The target is a STAS domain-containing protein from Micromonospora.

Target sequence: MDRSDPAVPVIGVGGDLAYATAAPLRAEVDRLLAGRPATLVLDFADLLFLDSTGLSVIVHAWREGQQVGTRIELRAVPRFLETILDLTGVTGLLDRAPVDDRTGPPATGSAASA

Starting antibody Fv, numbered sequentially along each chain: VH: QVQLVQSGAEVKKPGASVKVSCKASGYTSGFILVHWVRQAPGQGLEWMGYILVQLDVPKYNEKFRGKATMTSDTSASTAYMELSSLRSDDTAVYYCAREIVIQYYIDYWGQGTTVTVSS VL: DIVMTQSPSTLSASVGDRVTITCKASQDVDDDVAWYQQKPGKAPKLLISDASTLQSGVPSRFSGSGSGTEFTLTISSLQPDDFATYFCQQSNSTPYTFGQGTKLEIK

The predicted pose of the binder on its target:
């Protein structure tokens, strides 16, 4: 996976994405979105575990990306994460591209209620 | 250790409804699916759907959409299945069963709840 | 829906026999197959996950094999406790589906 392009930041998400580990990821997402990249990649190749707190960070990234015009791309999604995203409707939200004017309506906030 | 305890047997008339409960004992920090599986007398096993307990989000086998309604109470670690508009061919044993999300197989089953629908 | 076809439907065997039960999927299910044992009046019990992974507490005389569309459950030396009905199940895609079952009877 090419991580050398400064216009496409990549966050590797490994091990547990859960209550104890979610805040650092949220902070990194917020930091990178402050630069308003065209795309932010979340790479899950080493992800081992997810709880509802972890899921909320993925939803947060999508919501904040929509507000600043950044497309959130999920990479190397393991089957268990894909199942959770599909079941909760989050995959459908993440398949949508941000609108060009960056003021387009966000998707409703009901996709990932916890 | 891990146990799923289901509510007791029910005898119902056609047209009634029934709600079966499934309480999981033992803690877990991850997502859990509770499956519902029916077994009519002398028949095999038929998957009805599952519910993501922590988020109260079901997925149905389309054959049972409208017949079954699955819900959960995360604070009580309990899943529910309600069967509506009961008919005599809904007579079966209904099992709940656990899957820890990441494994894609059922590891523990409840004891079963017999629902009998007769005039 | 993926159809899981078990054979035979009924199998008569003696204690000590080697028995094999076959399960065929109507499409590729990778190794997403589990095997269950069910005794009369009891809930099913998991024996094998992921086609070949023996579950903790299951006797080593049970084994599973296969991938794709054809799967087998083997009991290498049948014991009295093994008389039951056996089911395969795919979890590759929803709806999850079970085989029709194989009733293993004492000869």
């Amino acid at each position: 996976m090419d991580r050398s392009d400064p216009a496409v930041p990549v966050i590797g998400v490994g091990g547990d994405l859960a209550y104890a580990t979610a805040a650092p990821l949220r902070a990194e997402v917020d930091r990178l979105l402050a630069g308003r990249p065209a795309t932010l990649v979340l790479d899950f190749a080493d992800l081992l575990f997810l709880d509802s707190t972890g899921l909320s960070v993925i939803v947060h990234a999508w919501r904040e990306g929509q507000q600043v015009g950044t497309r959130i791309e999920l990479r190397a999604v393991p089957r268990f994460l894909e199942t959770i995203l599909d079941l909760t409707g989050v995959t459908g939200l993440l398949d949508r591209a941000p609108v060009d004017d960056r003021t387009g309506p966000p998707a409703t906030g009901s996709a990932a209620s916890a | 250790q891990v146990q799923l305890v289901q509510s007791g047997a029910e005898v119902k008339k056609p047209g009634a409804s029934v709600k079966v409960s499934c309480k999981a004992s033992g803690y877990t920090s991850g997502f859990i699916l509770v499956h519902w599986v029916r077994q009519a007398p002398g028949q095999g096993l038929e998957w009805m759907g599952y519910i993501l307990v922590q988020l109260d989000v079901p997925k149905y086998n389309e054959k049972f959409r409208g017949k079954a309604t699955m819900t959960s109470d995360t604070s009580a670690s309990t899943a529910y299945m309600e069967l509506s508009s009961l008919r005599s061919d809904d007579t079966a044993v209904y099992y709940c069963a656990r899957e820890i999300v990441i494994q894609y197989y059922i590891d523990y089953w409840g004891q079963g709840t017999t629902v009998t629908v007769s005039s | 829906d993926i159809v899981m076809t078990q054979s035979p439907s009924t199998l008569s065997a003696s204690v000590g026999d080697r028995v094999t039960i076959t399960c065929k999927a109507s499409q590729d299910v990778d190794d997403d197959v589990a095997w269950y044992q069910q005794k009369p009046g009891k809930a099913p019990k998991l024996l094998i996950s992921d086609a070949s992974t023996l579950q903790s507490g299951v006797p080593s005389r049970f084994s599973g094999s296969g991938s794709g569309t054809e799967f087998t459950l083997t009991i290498s030396s049948l014991q009295p406790d093994d008389f039951a009905t056996y089911f395969c199940q795919q979890s590759n895609s929803t709806p999850y589906t079970f085989g029709q079952g194989t009733k293993l009877e004492i000869k």

All structures and binding changes here are computational predictions, not measurements.

## Mutant 1: VH Y50W

Q: VH Y50, in CDR-H2, rests against target L87. Is the Y50W version a better binder than the starting design, our initial reference?

A: No, it is predicted to be a far poorer one. The mutant cannot be placed reliably on the target, so its contacts are unknown. Tryptophan may be too bulky to fit beside this helix.

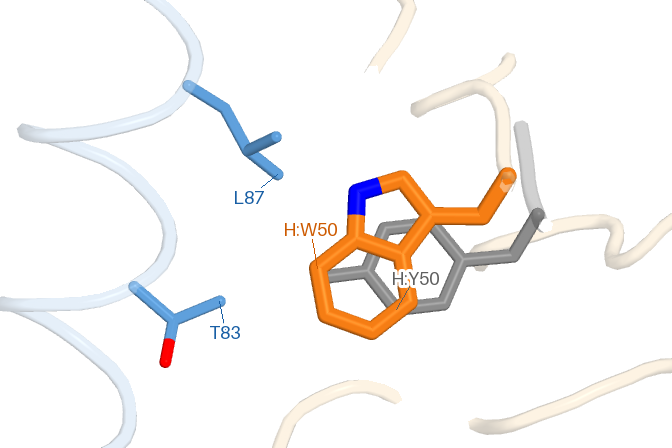
VH Y50W near target T83 and L87, with the old side chain gray, the new one orange and target residues blue. Dashes in these pictures mark polar contacts in a single prediction; only those that persist from model to model count as bonds in the text.

## Mutant 2: VH K59P

Q: VH K59, also in CDR-H2, lies against target L87 too. Does K59P leave affinity intact?

A: No, predicted affinity drops sharply, and no dependable model of the complex emerges. Proline restricts the backbone and lacks an amide hydrogen, so it may distort this stretch of the binder.

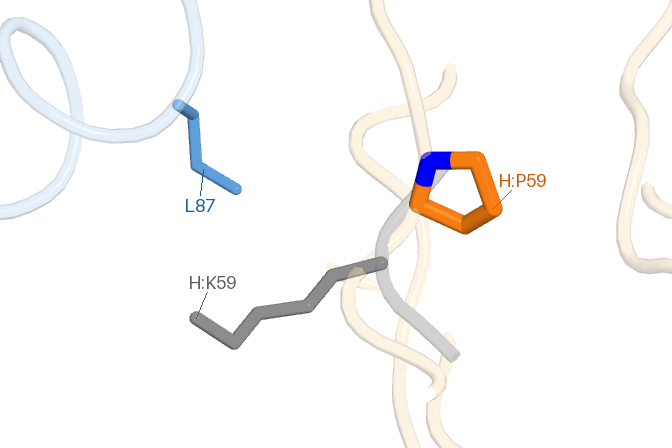
VH K59P beside target L87.

## Mutant 3: VH V57K

Q: VH V57 is another CDR-H2 residue touching target L87. Would you call the V57K mutant a stronger or weaker binder?

A: Stronger, by prediction, and it becomes the reference. Lysine still meets target L87, probably through the hydrocarbon part of its side chain. Elsewhere, VH F31 reaches target L55 and VH I102 reaches target F49. Hydrogen bonds are lost from VH Y104 to target T83 and the R79 backbone, and from the VL N92 backbone to target R79. The binder seems to settle differently, with added nonpolar contact outweighing those bonds.

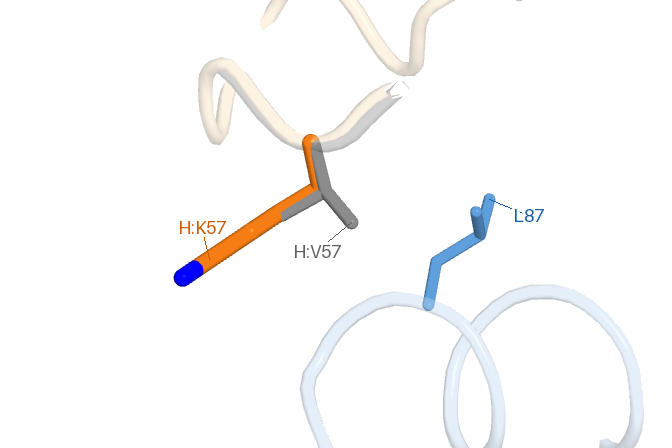
VH V57K beside target L87, with the old binder superimposed on the new pose.

## Mutant 4: VH F31S

Q: VH F31, in CDR-H1, nestles among target L50, D51, S52, L55 and I84. Where does F31S land relative to the reference?

A: Far below it in predicted binding, with no trustworthy placement on the target. Small, polar serine probably cannot fill the largely nonpolar space the ring occupies.

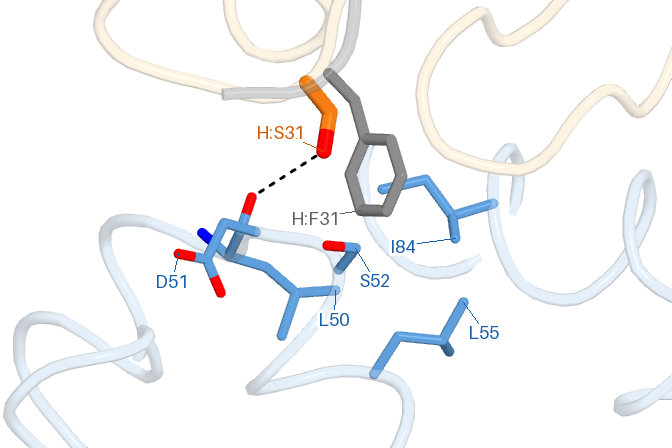
VH F31S among target L50, D51, S52, L55 and I84.

## Mutant 5: VL N92R

Q: VL N92, in CDR-L3, now only grazes target R79. What is the binding outcome of N92R?

A: No meaningful shift is predicted, so the reference keeps asparagine. The arginine brings its positive charge close to that of target R79. Repulsion might be expected, but flexible side chains and surrounding water may soften it.

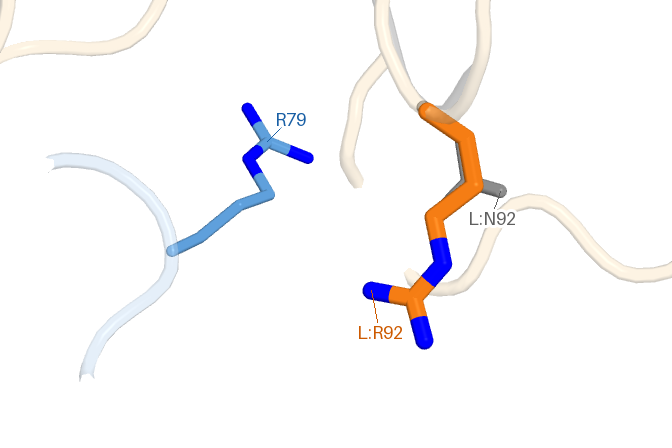
VL N92R next to target R79.

## Mutant 6: VH Y104L

Q: VH Y104, in CDR-H3, lies against target R79 and F80 and hydrogen-bonds to the F80 backbone. Does Y104L gain or lose affinity?

A: It loses predicted affinity and is set aside. Leucine still touches both target residues, but its side chain cannot form the hydrogen bond, which is the likely cost.

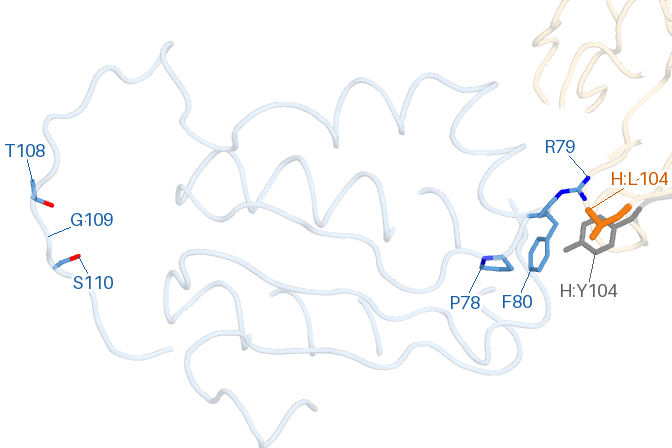
VH Y104L with nearby target residues, including P78, R79 and F80.

## Mutant 7: VH F31Y

Q: The VH F31 ring contacts target L50, D51, S52, L55 and I84. Is the F31Y version a better binder than the reference?

A: No, it is computed to be poorer. Tyrosine keeps target L50, D51 and I84 and adds a hydrogen bond to the S52 backbone, but no longer fits closely against S52 or L55. Making room for the hydroxyl appears to cost more than the bond repays.

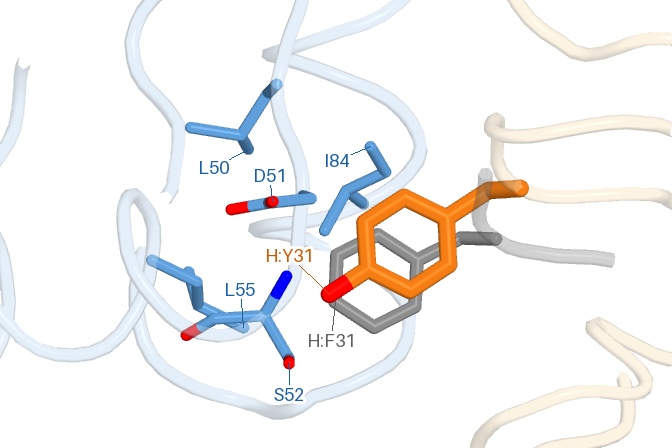
VH F31Y among target L50, D51, S52, L55 and I84.

## Mutant 8: VH V53F

Q: VH V53, in CDR-H2, has no consistent contact with the target. Does V53F leave affinity unchanged?

A: No, predicted affinity actually increases, and the reference now carries VH V57K and V53F. Phenylalanine makes no lasting target contact either, although VH K57 now touches target T88. The larger side chain may brace the loop, but direct contacts do not explain the gain.

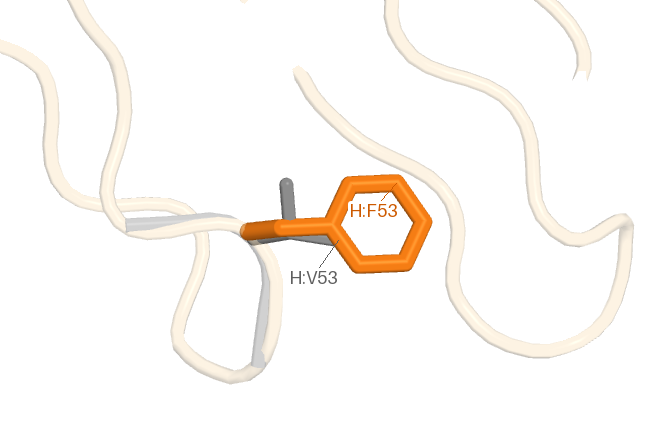
VH V53F, with no target residue near enough to draw.

## Mutant 9: VH Y104V

Q: VH Y104 still touches target R79 and F80 and bonds to the F80 backbone. Would Y104V make a stronger or weaker binder?

A: Weaker, in the model, so tyrosine stays. Valine touches only target R79, and VH K57 loses target T88. This short, nonpolar side chain seems unable to supply either the reach or the hydrogen bond needed at target F80.

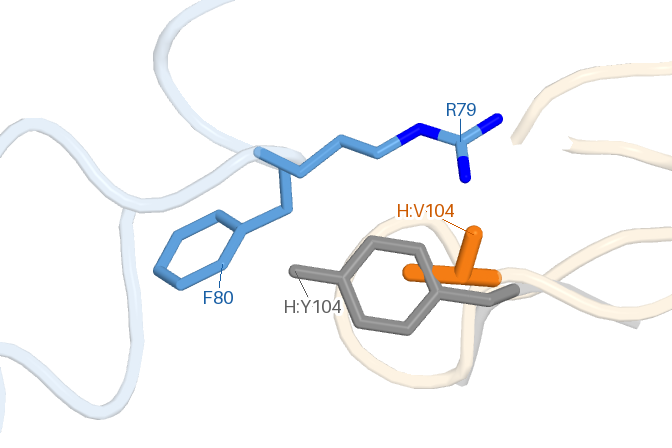
VH Y104V beside target R79 and F80.

## Mutant 10: VH Y104E

Q: Y104E puts a negative charge where VH Y104 meets target R79 and F80 and bonds to the F80 backbone. Where does it land relative to the reference?

A: On par in predicted binding, and it is not carried forward. Glutamate preserves both contacts and the hydrogen bond, while the VL N92 backbone regains its bond to target R79. Set beside leucine and valine, this suggests that a polar group reaching the target backbone matters more here than an aromatic ring.

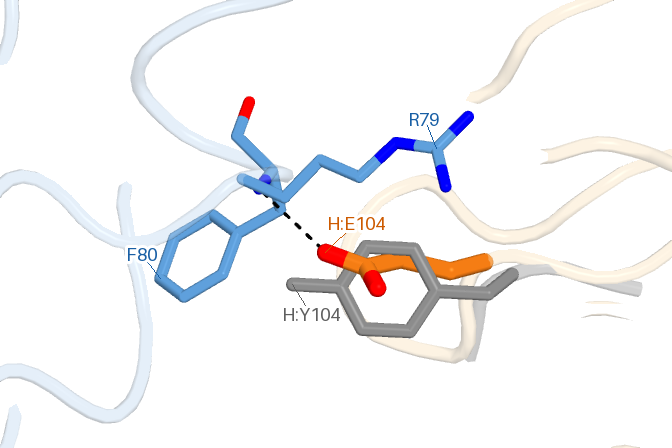
VH Y104E beside target R79 and F80.

## Mutant 11: VH I102E

Q: VH I102, in CDR-H3, sits against target F49 and F80. What is the binding outcome of I102E?

A: A predicted improvement, so it joins VH V57K and V53F in the reference. Glutamate keeps both aromatic neighbours and adds a hydrogen bond to the backbone of target L50. VH L52 also gains target I84, while VH K57 loses target T88. Glutamate's methylene groups probably preserve the packing while its carboxylate anchors to the target loop.

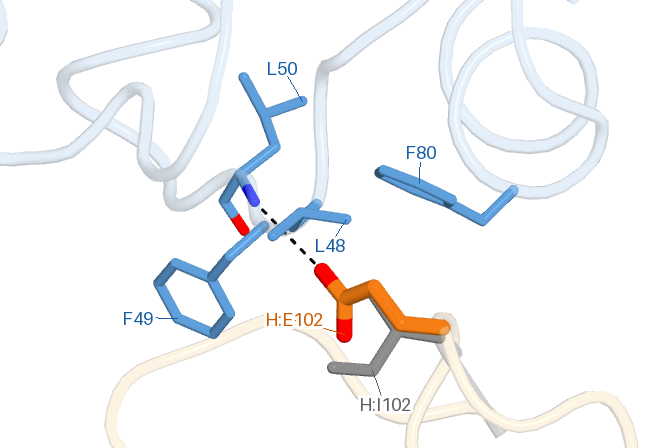
VH I102E with target L48, F49, L50 and F80.

## Mutant 12: VH L52Q

Q: VH L52, in CDR-H2, now contacts target I84 and L87. Does L52Q gain or lose affinity?

A: It is predicted to lose affinity, so leucine remains. Glutamine touches the same residues and VH L55 picks up target T88, but VH V101 loses target I84. A polar amide likely suits this greasy helix face less well than leucine does.

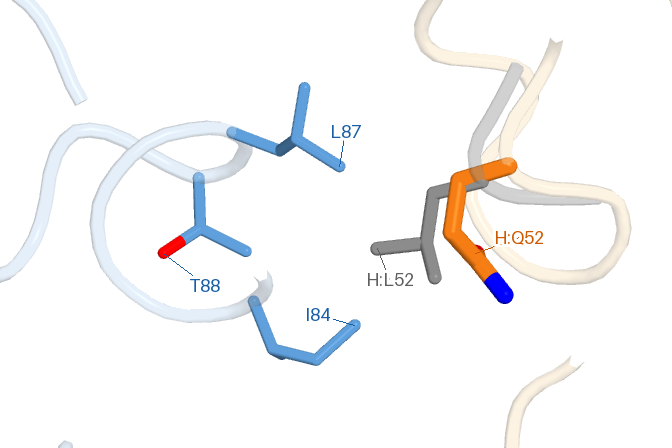
VH L52Q near target I84, L87 and T88.

## Mutant 13: VH F31V

Q: VH F31 spans target L50, D51, S52, L55 and I84. Is the F31V version a better binder than the reference?

A: No, its modelled binding is much poorer. Valine contacts target D51 and I84, and its backbone hydrogen-bonds to that of target L50. Elsewhere, VH L55 meets target L55 and VH K59 forms a salt bridge with target D86. These additions apparently cannot replace the ring's broad coverage.

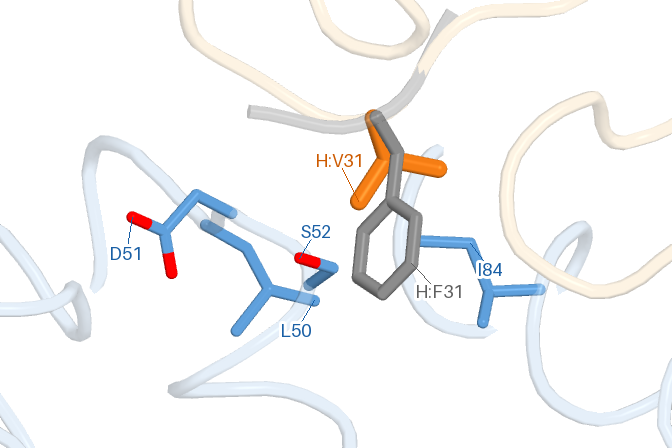
VH F31V with target L50, D51, S52 and I84, the old binder overlaid on the new pose.

## Mutant 14: VH L33V

Q: VH L33, in CDR-H1, just brushes target L87. Does L33V leave affinity intact?

A: No, computed affinity falls steeply. Valine has no persistent target contact, and VH L52 loses target I84. These small changes hardly explain so large a drop. Leucine may support the neighbouring binder residues that face the helix.

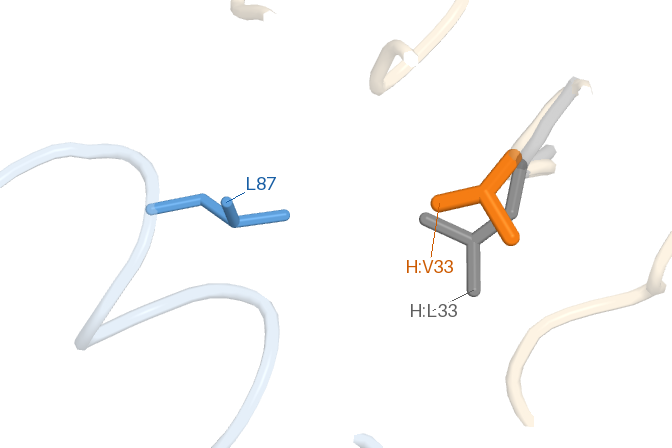
VH L33V near target L87.

## Mutant 15: VH V101I

Q: VH V101, in CDR-H3, presses against target F80 and I84. Would you call the V101I mutant stronger or weaker?

A: Neither; predicted binding is comparable, and valine stays. Isoleucine holds both contacts and extends to target T83. There seems to be room for the extra carbon, but little reward for it.

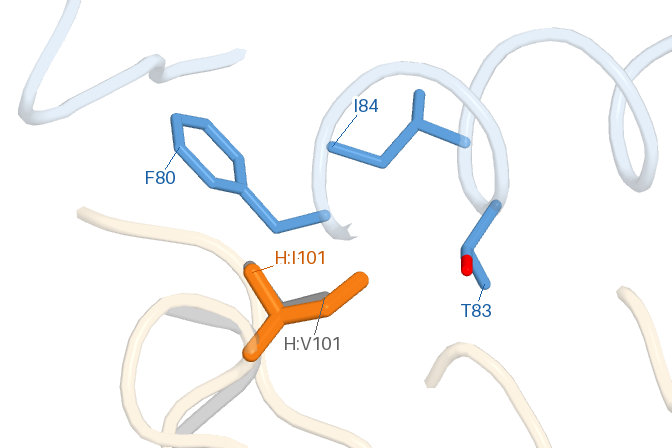
VH V101I with target F80, T83 and I84.

## Mutant 16: VH F31L

Q: F31L puts an aliphatic side chain where VH F31 meets target L50, D51, S52, L55 and I84. Where does it land relative to the reference?

A: Below it, by prediction. Leucine retains all those partners except target L55, and VH L52 loses target I84. The penalty is milder than for valine or serine, which suggests that bulk helps but phenylalanine's shape fits more closely.

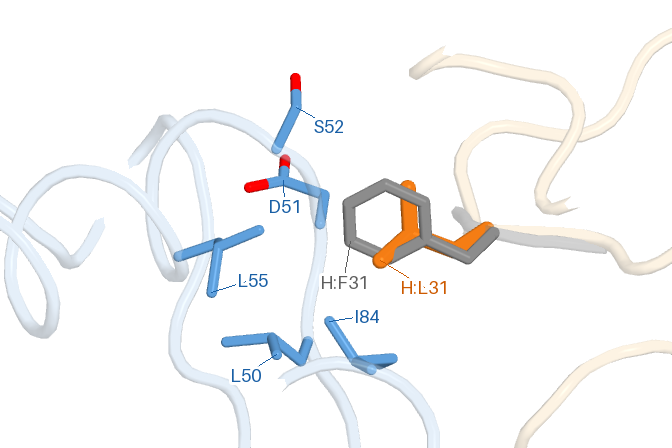
VH F31L among target L50, D51, S52, L55 and I84.

## Mutant 17: VH K59M

Q: In the current reference, VH K59 makes only glancing contact with target L87. What is the binding outcome of K59M?

A: No meaningful change is computed, and lysine is kept. Methionine touches target L87 just as lightly. The charge appears dispensable, which points to a backbone effect behind the earlier proline result.

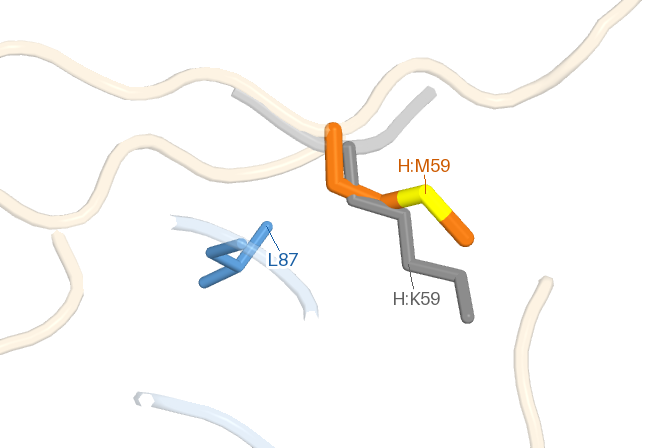
VH K59M beside target L87.

## Mutant 18: VL N92F

Q: VL N92 has only marginal contact with target R79. Does N92F gain or lose affinity?

A: Neither; predicted affinity is about the same, and the reference stands. VL F92 hydrogen-bonds to target R79 through its backbone, which does not require the ring. As with arginine, side-chain identity seems to matter little here.

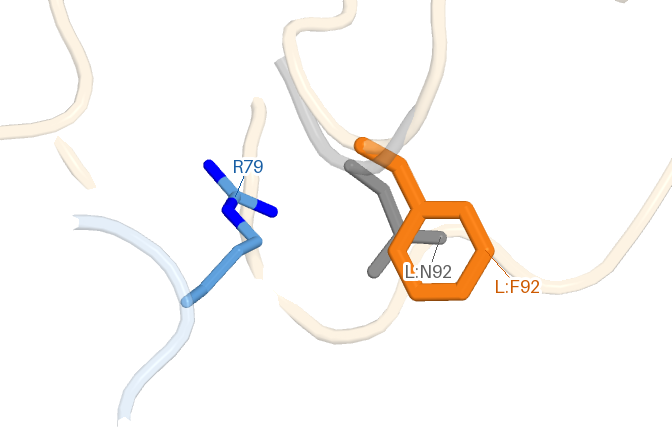
VL N92F next to target R79.

## The resulting design

The best design of the series carries VH V53F, V57K and I102E. It is predicted to bind far better than the start, and its interface is modelled with confidence.

Its sequence: VH: QVQLVQSGAEVKKPGASVKVSCKASGYTSGFILVHWVRQAPGQGLEWMGYILFQLDKPKYNEKFRGKATMTSDTSASTAYMELSSLRSDDTAVYYCAREIVEQYYIDYWGQGTTVTVSS VL: DIVMTQSPSTLSASVGDRVTITCKASQDVDDDVAWYQQKPGKAPKLLISDASTLQSGVPSRFSGSGSGTEFTLTISSLQPDDFATYFCQQSNSTPYTFGQGTKLEIK

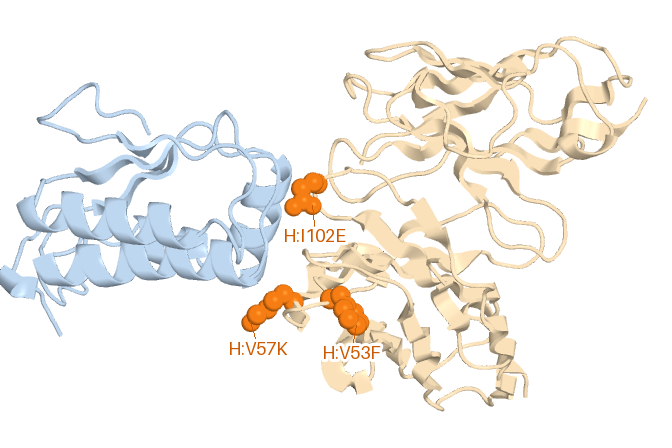
The whole final complex, with the target pale blue, the binder pale orange and the side chains that differ from the start as orange spheres.

## What this target wants

The predictions favor phenylalanine at VH 31, bridging target L50, D51, S52, L55 and I84. The helix face bearing target I84 and L87 is served by VH Y50, a nonpolar leucine at VH 52, and lysine in preference to valine at VH 57. VH L33 and F53 are favored despite little direct contact, perhaps as structural support.

In CDR-H3, the predictions reward side chains that lie against the target and also hydrogen-bond to its backbone: glutamate at VH 102 for target L50, and tyrosine or glutamate at VH 104 for target F80. Valine or isoleucine suits VH 101. Target R79 is held by a salt bridge from VL D32 and a backbone hydrogen bond from VL S91, though neither position is varied here. VL 92 tolerates arginine or phenylalanine, and VH 59 tolerates methionine.

The predictions argue against shrinking VH F31 or giving it a hydroxyl, shortening VH L33, and placing tryptophan at VH 50, glutamine at VH 52, proline at VH 59 or a purely aliphatic side chain at VH 104. They favor a new hydrogen bond when the surrounding nonpolar fit is preserved.